# Nanobody design against a Novosphingobium PilZ domain

The most distinctive residue of this site is an arginine on one of the target's strands, which faces a second arginine on the starting nanobody. Around it lie a leucine, several histidines, acidic loops and a nonpolar stretch near the C-terminus. The target is a PilZ domain-containing protein from an unclassified Novosphingobium, possibly just one domain of it, and the binder is a 113-residue nanobody. All structures and effects on binding described here are computed predictions, not laboratory measurements.

Target sequence: MQPRQETRSPILWRVQVRAENGLRSFGHMIDLSAGGCCIEAEDKPPRIKSRILVRPDGLDGFAAQVQWVRGRQFGAAFDRPIYGPVLDHFVRKHAALAPYVSLGALG

Starting nanobody: DVQLVESGGGLVQPGGSLRLSCAASESISKNAPMAWYRQGPGEQRELVAVILGPDRTKYADSVKGRFTISRDNAKNMVYLLMSNLRPEDTAVYYCNRGPSDPWGQGTQVTVSS

Here is the predicted structure of the unmutated complex.
Amino acid sequence: MQPRQETRSPILWRVQVRAENGLRSFGHMIDLSAGGCCIEAEDKPPRIKSRILVRPDGLDGFAAQVQWVRGRQFGAAFDRPIYGPVLDHFVRKHAALAPYVSLGALG
Amino acid sequence: DVQLVESGGGLVQPGGSLRLSCAASESISKNAPMAWYRQGPGEQRELVAVILGPDRTKYADSVKGRFTISRDNAKNMVYLLMSNLRPEDTAVYYCNRGPSDPWGQGTQVTVSS
Repeated sequence: MQPRQETRSPILWRVQVRAENGLRSFGHMIDLSAGGCCIEAEDKPPRIKSRILVRPDGLDGFAAQVQWVRGRQFGAAFDRPIYGPVLDHFVRKHAALAPYVSLGALG
Repeated sequence: DVQLVESGGGLVQPGGSLRLSCAASESISKNAPMAWYRQGPGEQRELVAVILGPDRTKYADSVKGRFTISRDNAKNMVYLLMSNLRPEDTAVYYCNRGPSDPWGQGTQVTVSS
């Protein structure tokens, strides 16, 4: 389900996902906006509505809540929107070659 | 904890072919994307090809149709088959899971007559 007017930029950025119970897992962001991201998990995605910390390597991370899960992909909404110039920097640094198709149906 | 070592570079004439290899020191998740980057003289490192799965590959426009990325998860290997090479393909080639991971030494490809 697409967010209404929030622009999502295609990226490829490996991140650590930390659950509230301390369990760590890995995935990669495939899109990013000020308010959230879509992540494809390397293994099992977090549960819907759970709270997570999305940590790119070398960063403190973004507190978020899982909004949907489809196969190994999940969407998360950030607790605080990413400041515009910072978002622009991340999108440029981690730009994807082309938008990636959602993999929820493919697993 | 995973080391990635690039090899297979060399000097080749325009129109030639090379296959680059990327050996991982340990098993890497089959669902972790793998990528090849390159950095030419005085240039910034650029993403060349990405493989997310057997039928999920993407390429930079400059190499599309000439380069093929593949992986062999059983051997912990990633490959870049380069065909119809051009002088502008001259660069150090790196494999990586993403720019946040440490970079290896890379493998030099030089396309010159």

Numbering is sequential along each chain, not by an antibody scheme. Mutations are always in the binder, and each mutant is built on and compared with the baseline, the best design so far.

At the start, CDR1 lies against the target's E42, R72, L12 and H28. CDR2 and framework residue L47 cover a neighbouring surface that includes the target's L97 and Y100. CDR3 meets the target's R14, the arginine above, along with its D57 and H94.

## CDR1, CDR2 and the target's acidic residues

S29R gives a large predicted loss. The CDR1 serine rests against the target's E42, and an arginine might seem a natural partner for that acid, but the mutant has no reliable docked position. The longer side chain may simply not fit.

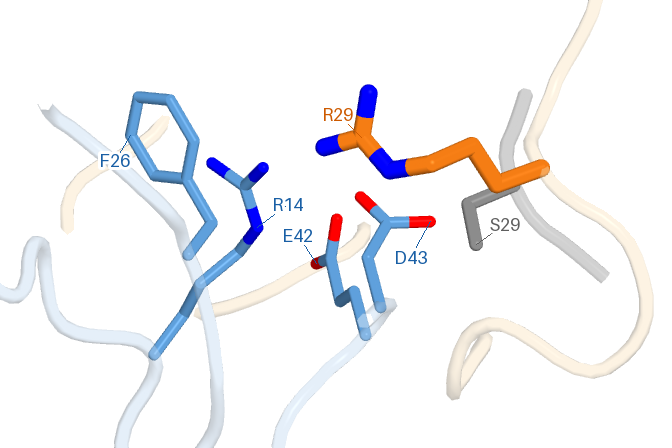
S29R overlaid on the baseline pose near the target's R14, E42 and D43, with the old side chain gray, the new one orange and target residues blue. In every panel, a dashed line is a polar contact in that particular model; a bond that most other predictions lack is treated as absent in the text.

For R56K+S100G, the predicted effect is strongly negative. In the baseline, R56 of CDR2 forms a salt bridge with the target's E40, and S100 of CDR3 touches the target's D57. Lysine keeps the charge with less reach, while glycine can loosen a loop. The model cannot place this mutant with confidence, and either mutation could be responsible.

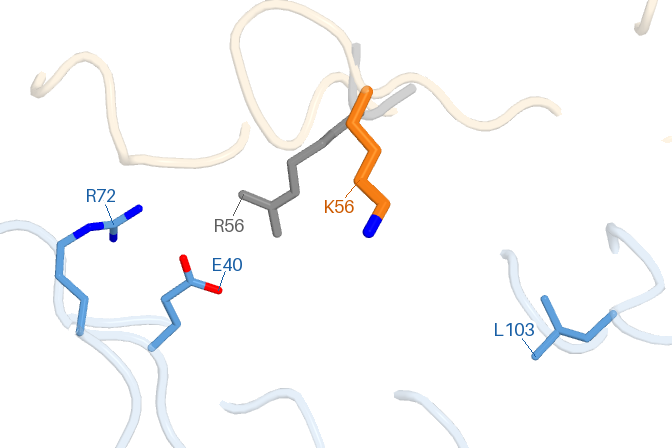
R56K with the target's E40, R72 and L103.

P33V improves predicted binding. The CDR1 proline contacts the target's L12 and H28; valine keeps the L12 contact, and binder V50 now reaches the target's L97. A branched nonpolar side chain suits a leucine neighbour, and removing proline may let the loop settle differently. V33 joins the baseline.

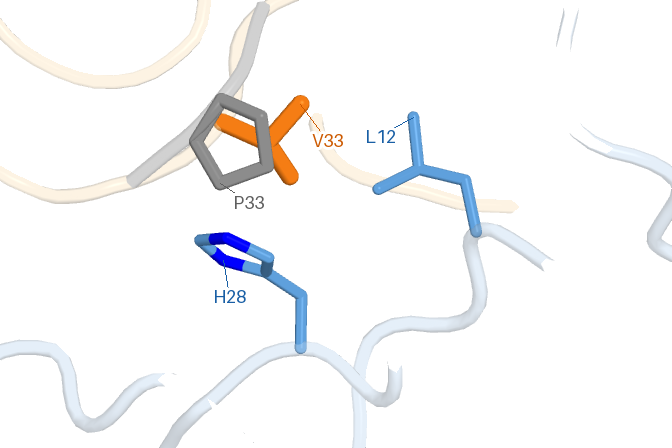
P33V with the target's L12 and H28.

L52W+R56W sharply reduces predicted binding. Binder L52 normally lies against the target's H28 and Y100, and R56 pairs with its E40. The mutant yields no dependable complex, perhaps because two tryptophans are too bulky for this part of CDR2.

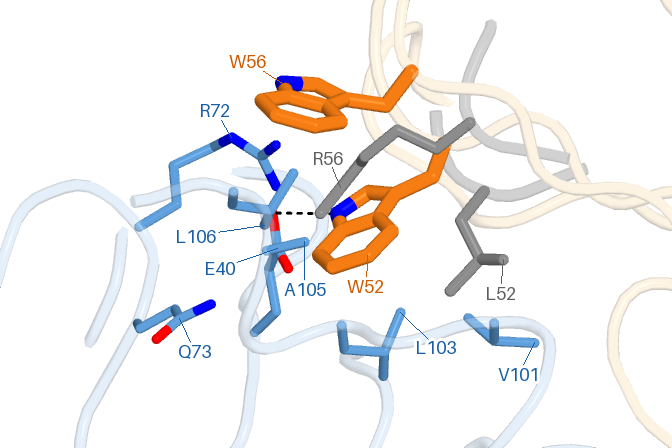
L52W+R56W with target residues including E40, R72 and L103.

With S29R+N31Y, the predicted loss is large. Besides replacing the serine next to the target's E42, it removes the CDR1 asparagine that hydrogen-bonds to the E42 backbone and to the target's R72. The docking is again uncertain. Since S29R does this alone, little can be learned about the tyrosine.

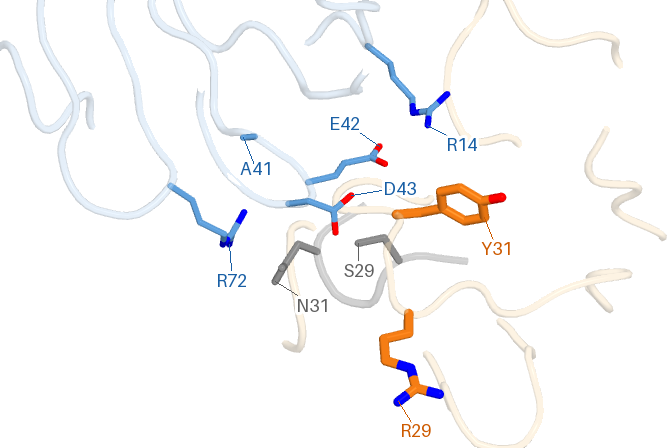
S29R+N31Y overlaid on the baseline pose near the target's E42, D43 and R72.

## CDR3 between the target's strand and helix

P99N+D101E produces a predicted gain. Where the binder's proline only leans on the target's H94, asparagine hydrogen-bonds to it and to the backbone of the target's K93. Binder E101 makes a backbone hydrogen bond to the target's D57, despite their like charges. Binder G98 also gains a backbone-to-backbone hydrogen bond with the target's R14, and L47 reaches the target's L12. CDR3 appears better seated, though the credit cannot be divided, and both mutations are kept.

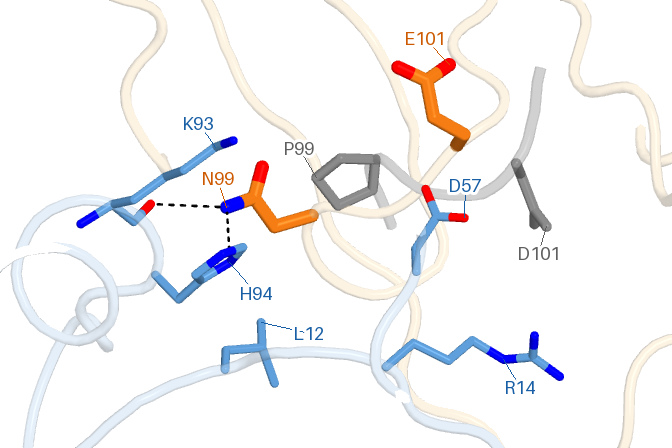
P99N+D101E with the target's R14, D57, K93 and H94.

R97G+S100D has a strongly negative predicted effect. Binder R97 no longer lies against the target's R14, and the glycine makes a backbone hydrogen bond to the target's H28. The new aspartate trades serine's contact with the target's D57 for a salt bridge to its K93. However, the whole nanobody shifts, and CDR1 loses hydrogen bonds to the target's E42 and R72, which may outweigh the better charge pairing.

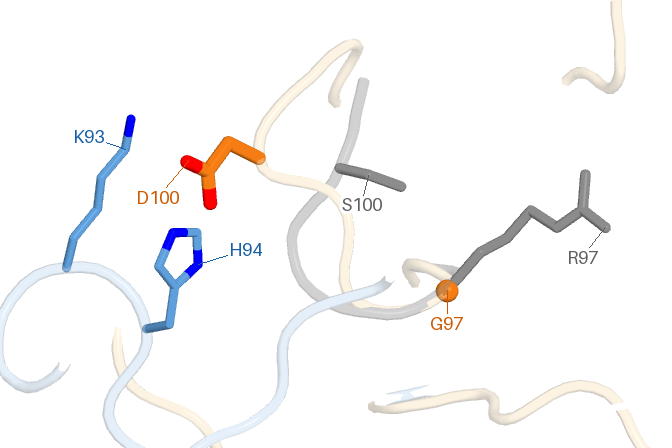
R97G+S100D near the target's K93 and H94, with the old binder overlaid on the new pose.

G98M reduces predicted binding. Methionine reaches the target's L12, but the backbone hydrogen bond from glycine to the target's R14 is gone. Binder V33 and L47 lose touch with L12, and N99 loses its bond to the target's K93. A side chain here seems to stop CDR3 from lying close to the strand.

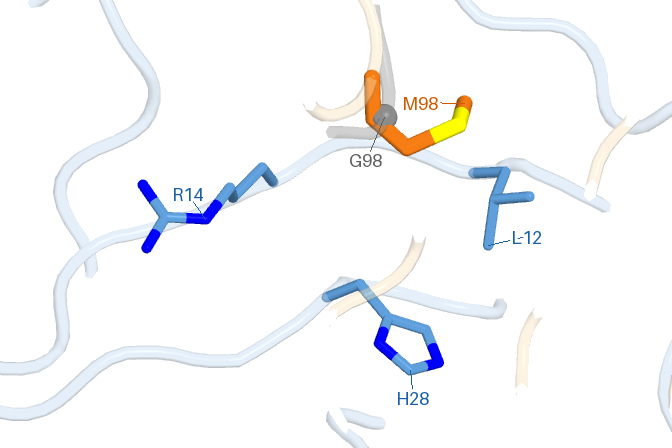
G98M with the target's L12, R14 and H28.

A32K+G98D brings a large predicted loss. Binder A32 sits against the target's E42 and G98 bonds to the backbone of its R14, so both new charges look complementary. Yet no trustworthy pose emerges, suggesting that one or both positions need smallness more than charge.

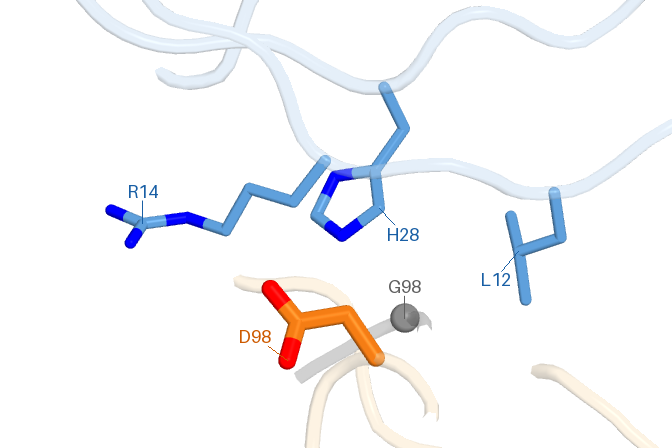
G98D with the target's L12, R14 and H28.

The predicted effect of N99Y+E101A is positive. Tyrosine gives up the asparagine's hydrogen bonds and lies against the target's K93 and H94, whose aliphatic chain and ring suit an aromatic partner. Alanine keeps the backbone bond to the target's D57 without placing an acid beside it. Binder S100 moves from D57 to the target's R14. Better packing, less repulsion or both could explain the result, and the pair enters the baseline.

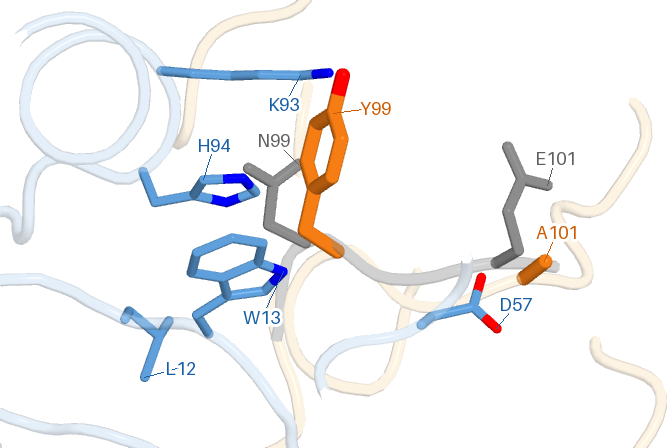
N99Y+E101A with the target's D57, K93 and H94.

## The target's E42 and Y100 loops

Predicted binding is greatly reduced by N31K+Y59K+G98V, and the model finds no convincing complex. Binder Y59 only grazes the target's L97, but the other mutations disturb hydrogen-bonding positions. Lysine at 31 would bring a positive charge toward the target's R72, and valine at 98 could crowd the approach to its R14.

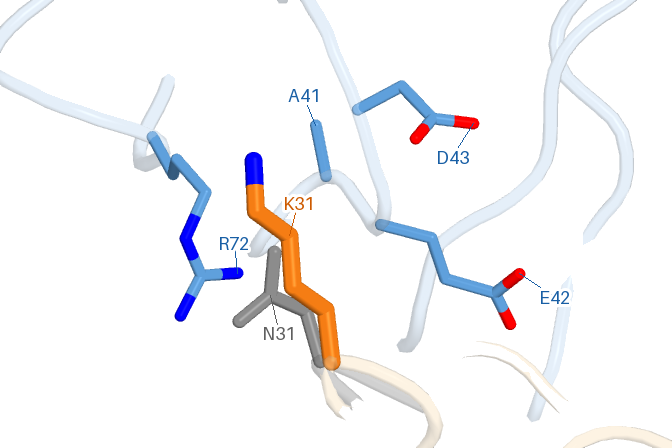
N31K overlaid on the baseline pose near the target's E42, D43 and R72.

N31Q results in a predicted loss. Glutamine still hydrogen-bonds to the target's R72 but loses the asparagine's hold on the target's E42 backbone. A new salt bridge from binder R97 to E42 does not make up the difference. The amide is the same, so asparagine's shorter length probably lets it serve both partners.

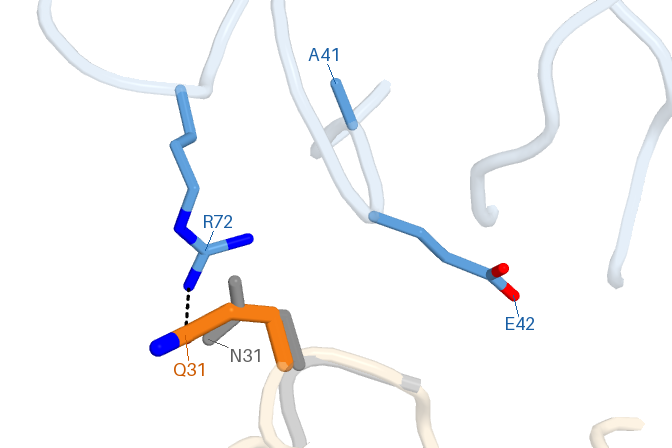
N31Q with the target's A41, E42 and R72.

For L52F+K58Q+S100D, predicted binding is improved. Phenylalanine keeps the leucine's contacts with the target's H28 and Y100, now offering a ring to two rings. Glutamine retains the lysine's contact with the target's L97, leaves its Y100 and hydrogen-bonds to the backbone of its A98. Binder R56 moves onto that tyrosine, giving up the salt bridge to the target's E40 but also moving away from its like-charged R72.

Binder D100 adds a salt bridge to the target's R14, although the target's acidic D57 is close. The same mutation was part of a large predicted loss alongside R97G, so its value may depend on its neighbours. No mutation is isolated here, and all three carry forward.

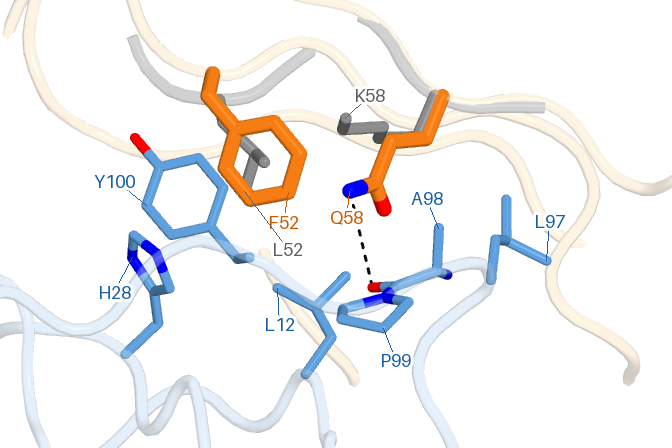
L52F+K58Q with the target's H28, L97, A98 and Y100.

## Around the target's R14

A32K+R97Q causes a large predicted loss. Lysine adds a salt bridge to the alanine's contact with the target's E42, but it also approaches the target's positive R14. Glutamine gives up the arginine's packing on R14 and bonds through its backbone to the target's H28. Binder S29, L47 and F52 lose contacts with the target's E42, L12 and H28 respectively. Further salt bridges, from binder D1 to R14 and from R56 to the target's E40, apparently cannot compensate.

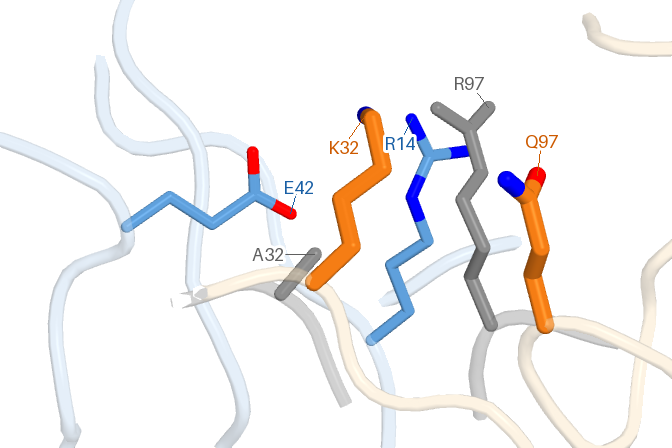
A32K+R97Q with the target's R14 and E42.

The predicted effect of R56Q+Y59L+D100L is strongly negative. Binder Q56 stays on the target's Y100 and adds a hydrogen bond to it, while position 59 remains marginal to the target's L97. Leucine at 100 abandons the salt bridge with the target's R14 and sits against its D57. That is the likeliest cost, though these contacts do not fully explain so large a change.

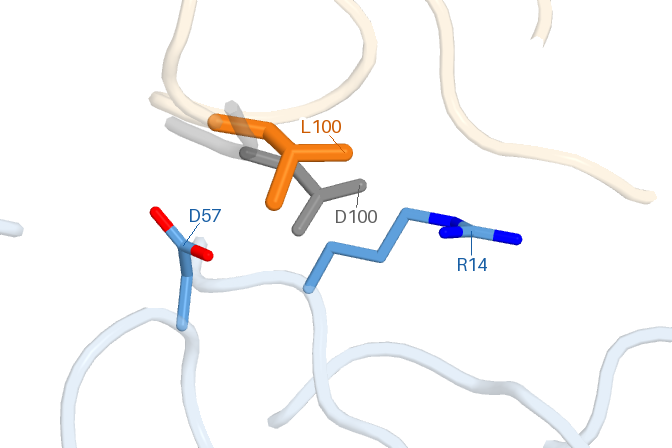
D100L with the target's R14 and D57.

With R97N+A101W, predicted binding is reduced. Asparagine still touches the target's R14, without the like charge, and position 101 makes little contact before or after. Farther away, binder S29, N31 and Q58 lose hydrogen bonds to the target's E42, R72 and A98 respectively. Binder R97 may help position the other loops, although the tryptophan could also be the cause.

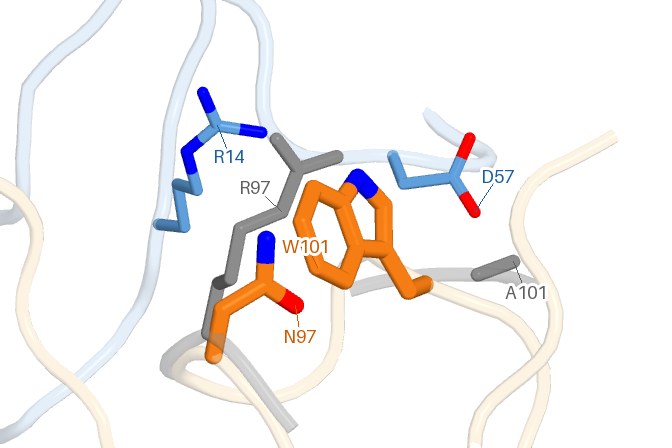
R97N+A101W with the target's R14 and D57.

S29Q+G98N+D100E leads to a large predicted loss. In the baseline, binder S29 bonds to the target's E42 backbone, G98 bonds to its R14 backbone, and D100 pairs with the R14 side chain. The mutant cannot be docked reliably. Every replacement is larger than the original, consistent with the apparent lack of room at 29 and 98.

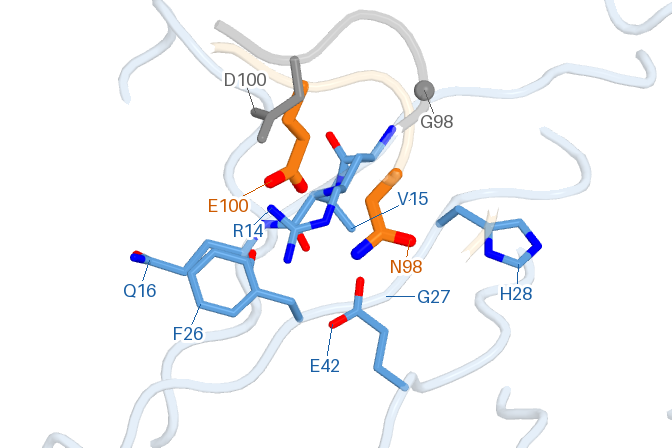
G98N+D100E overlaid on the baseline pose near the target's R14, H28 and E42.

S29H+R97Y+Y99W greatly reduces predicted binding. Histidine exchanges the serine's bond to the target's E42 backbone for one to its D43. Tyrosine at 97 stays on the target's R14 and adds a backbone bond to its H28, while tryptophan at 99 keeps the contacts with its K93 and H94. However, binder N31, A32 and F52 lose contacts with the target's R72, E42 and H28 respectively. The larger rings may be accommodated at their neighbours' expense.

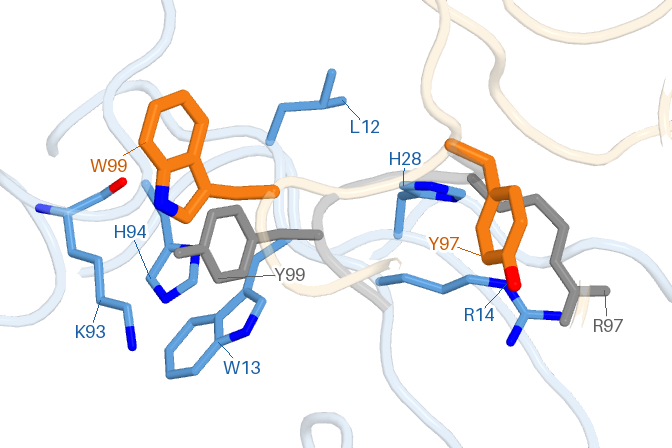
R97Y+Y99W with the target's R14, H28, K93 and H94.

## The whole interface

The best design is the baseline set by L52F+K58Q+S100D. Relative to the start it carries P33V+L52F+K58Q+P99Y+S100D+D101A, with a large predicted gain and a confidently modelled interface.

Final nanobody: DVQLVESGGGLVQPGGSLRLSCAASESISKNAVMAWYRQGPGEQRELVAVIFGPDRTQYADSVKGRFTISRDNAKNMVYLLMSNLRPEDTAVYYCNRGYDAPWGQGTQVTVSS

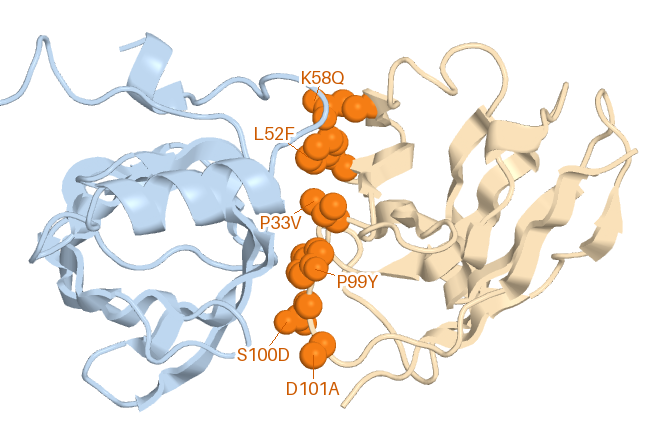
The final complex, with the target pale blue, the binder pale orange and side chains that differ from the start shown as orange spheres.

## What this target wants from a binder

At the target's E42 and R72, the predictions favor a compact CDR1: serine at 29 and asparagine at 31 for hydrogen bonds, and alanine at 32 for close packing. They favor nonpolar binder residues V33, L47 and V50 around the target's L12. The favored CDR2 has phenylalanine at 52 between the target's H28 and Y100, arginine at 56 against that tyrosine, and glutamine at 58 bonding to the target's A98 backbone.

Along the target's R14, the favored CDR3 has arginine at 97 for packing, glycine at 98 for backbone pairing and aspartate at 100 for a salt bridge. Tyrosine at 99 covers the target's K93 and H94, and 101 is small and neutral. Most of these preferences come from combined mutations, with only positions 29, 31, 33 and 98 tested alone.

The predictions argue against enlarging 29, 31, 32 or 98, and against replacing R56 or R97, although R97 looks electrostatically mismatched. Every mutant that introduces a tryptophan also shows a predicted loss. Above all, they discourage adding a salt bridge or a bulky contact at the expense of the hydrogen bonds to the target's E42 loop and R14 backbone.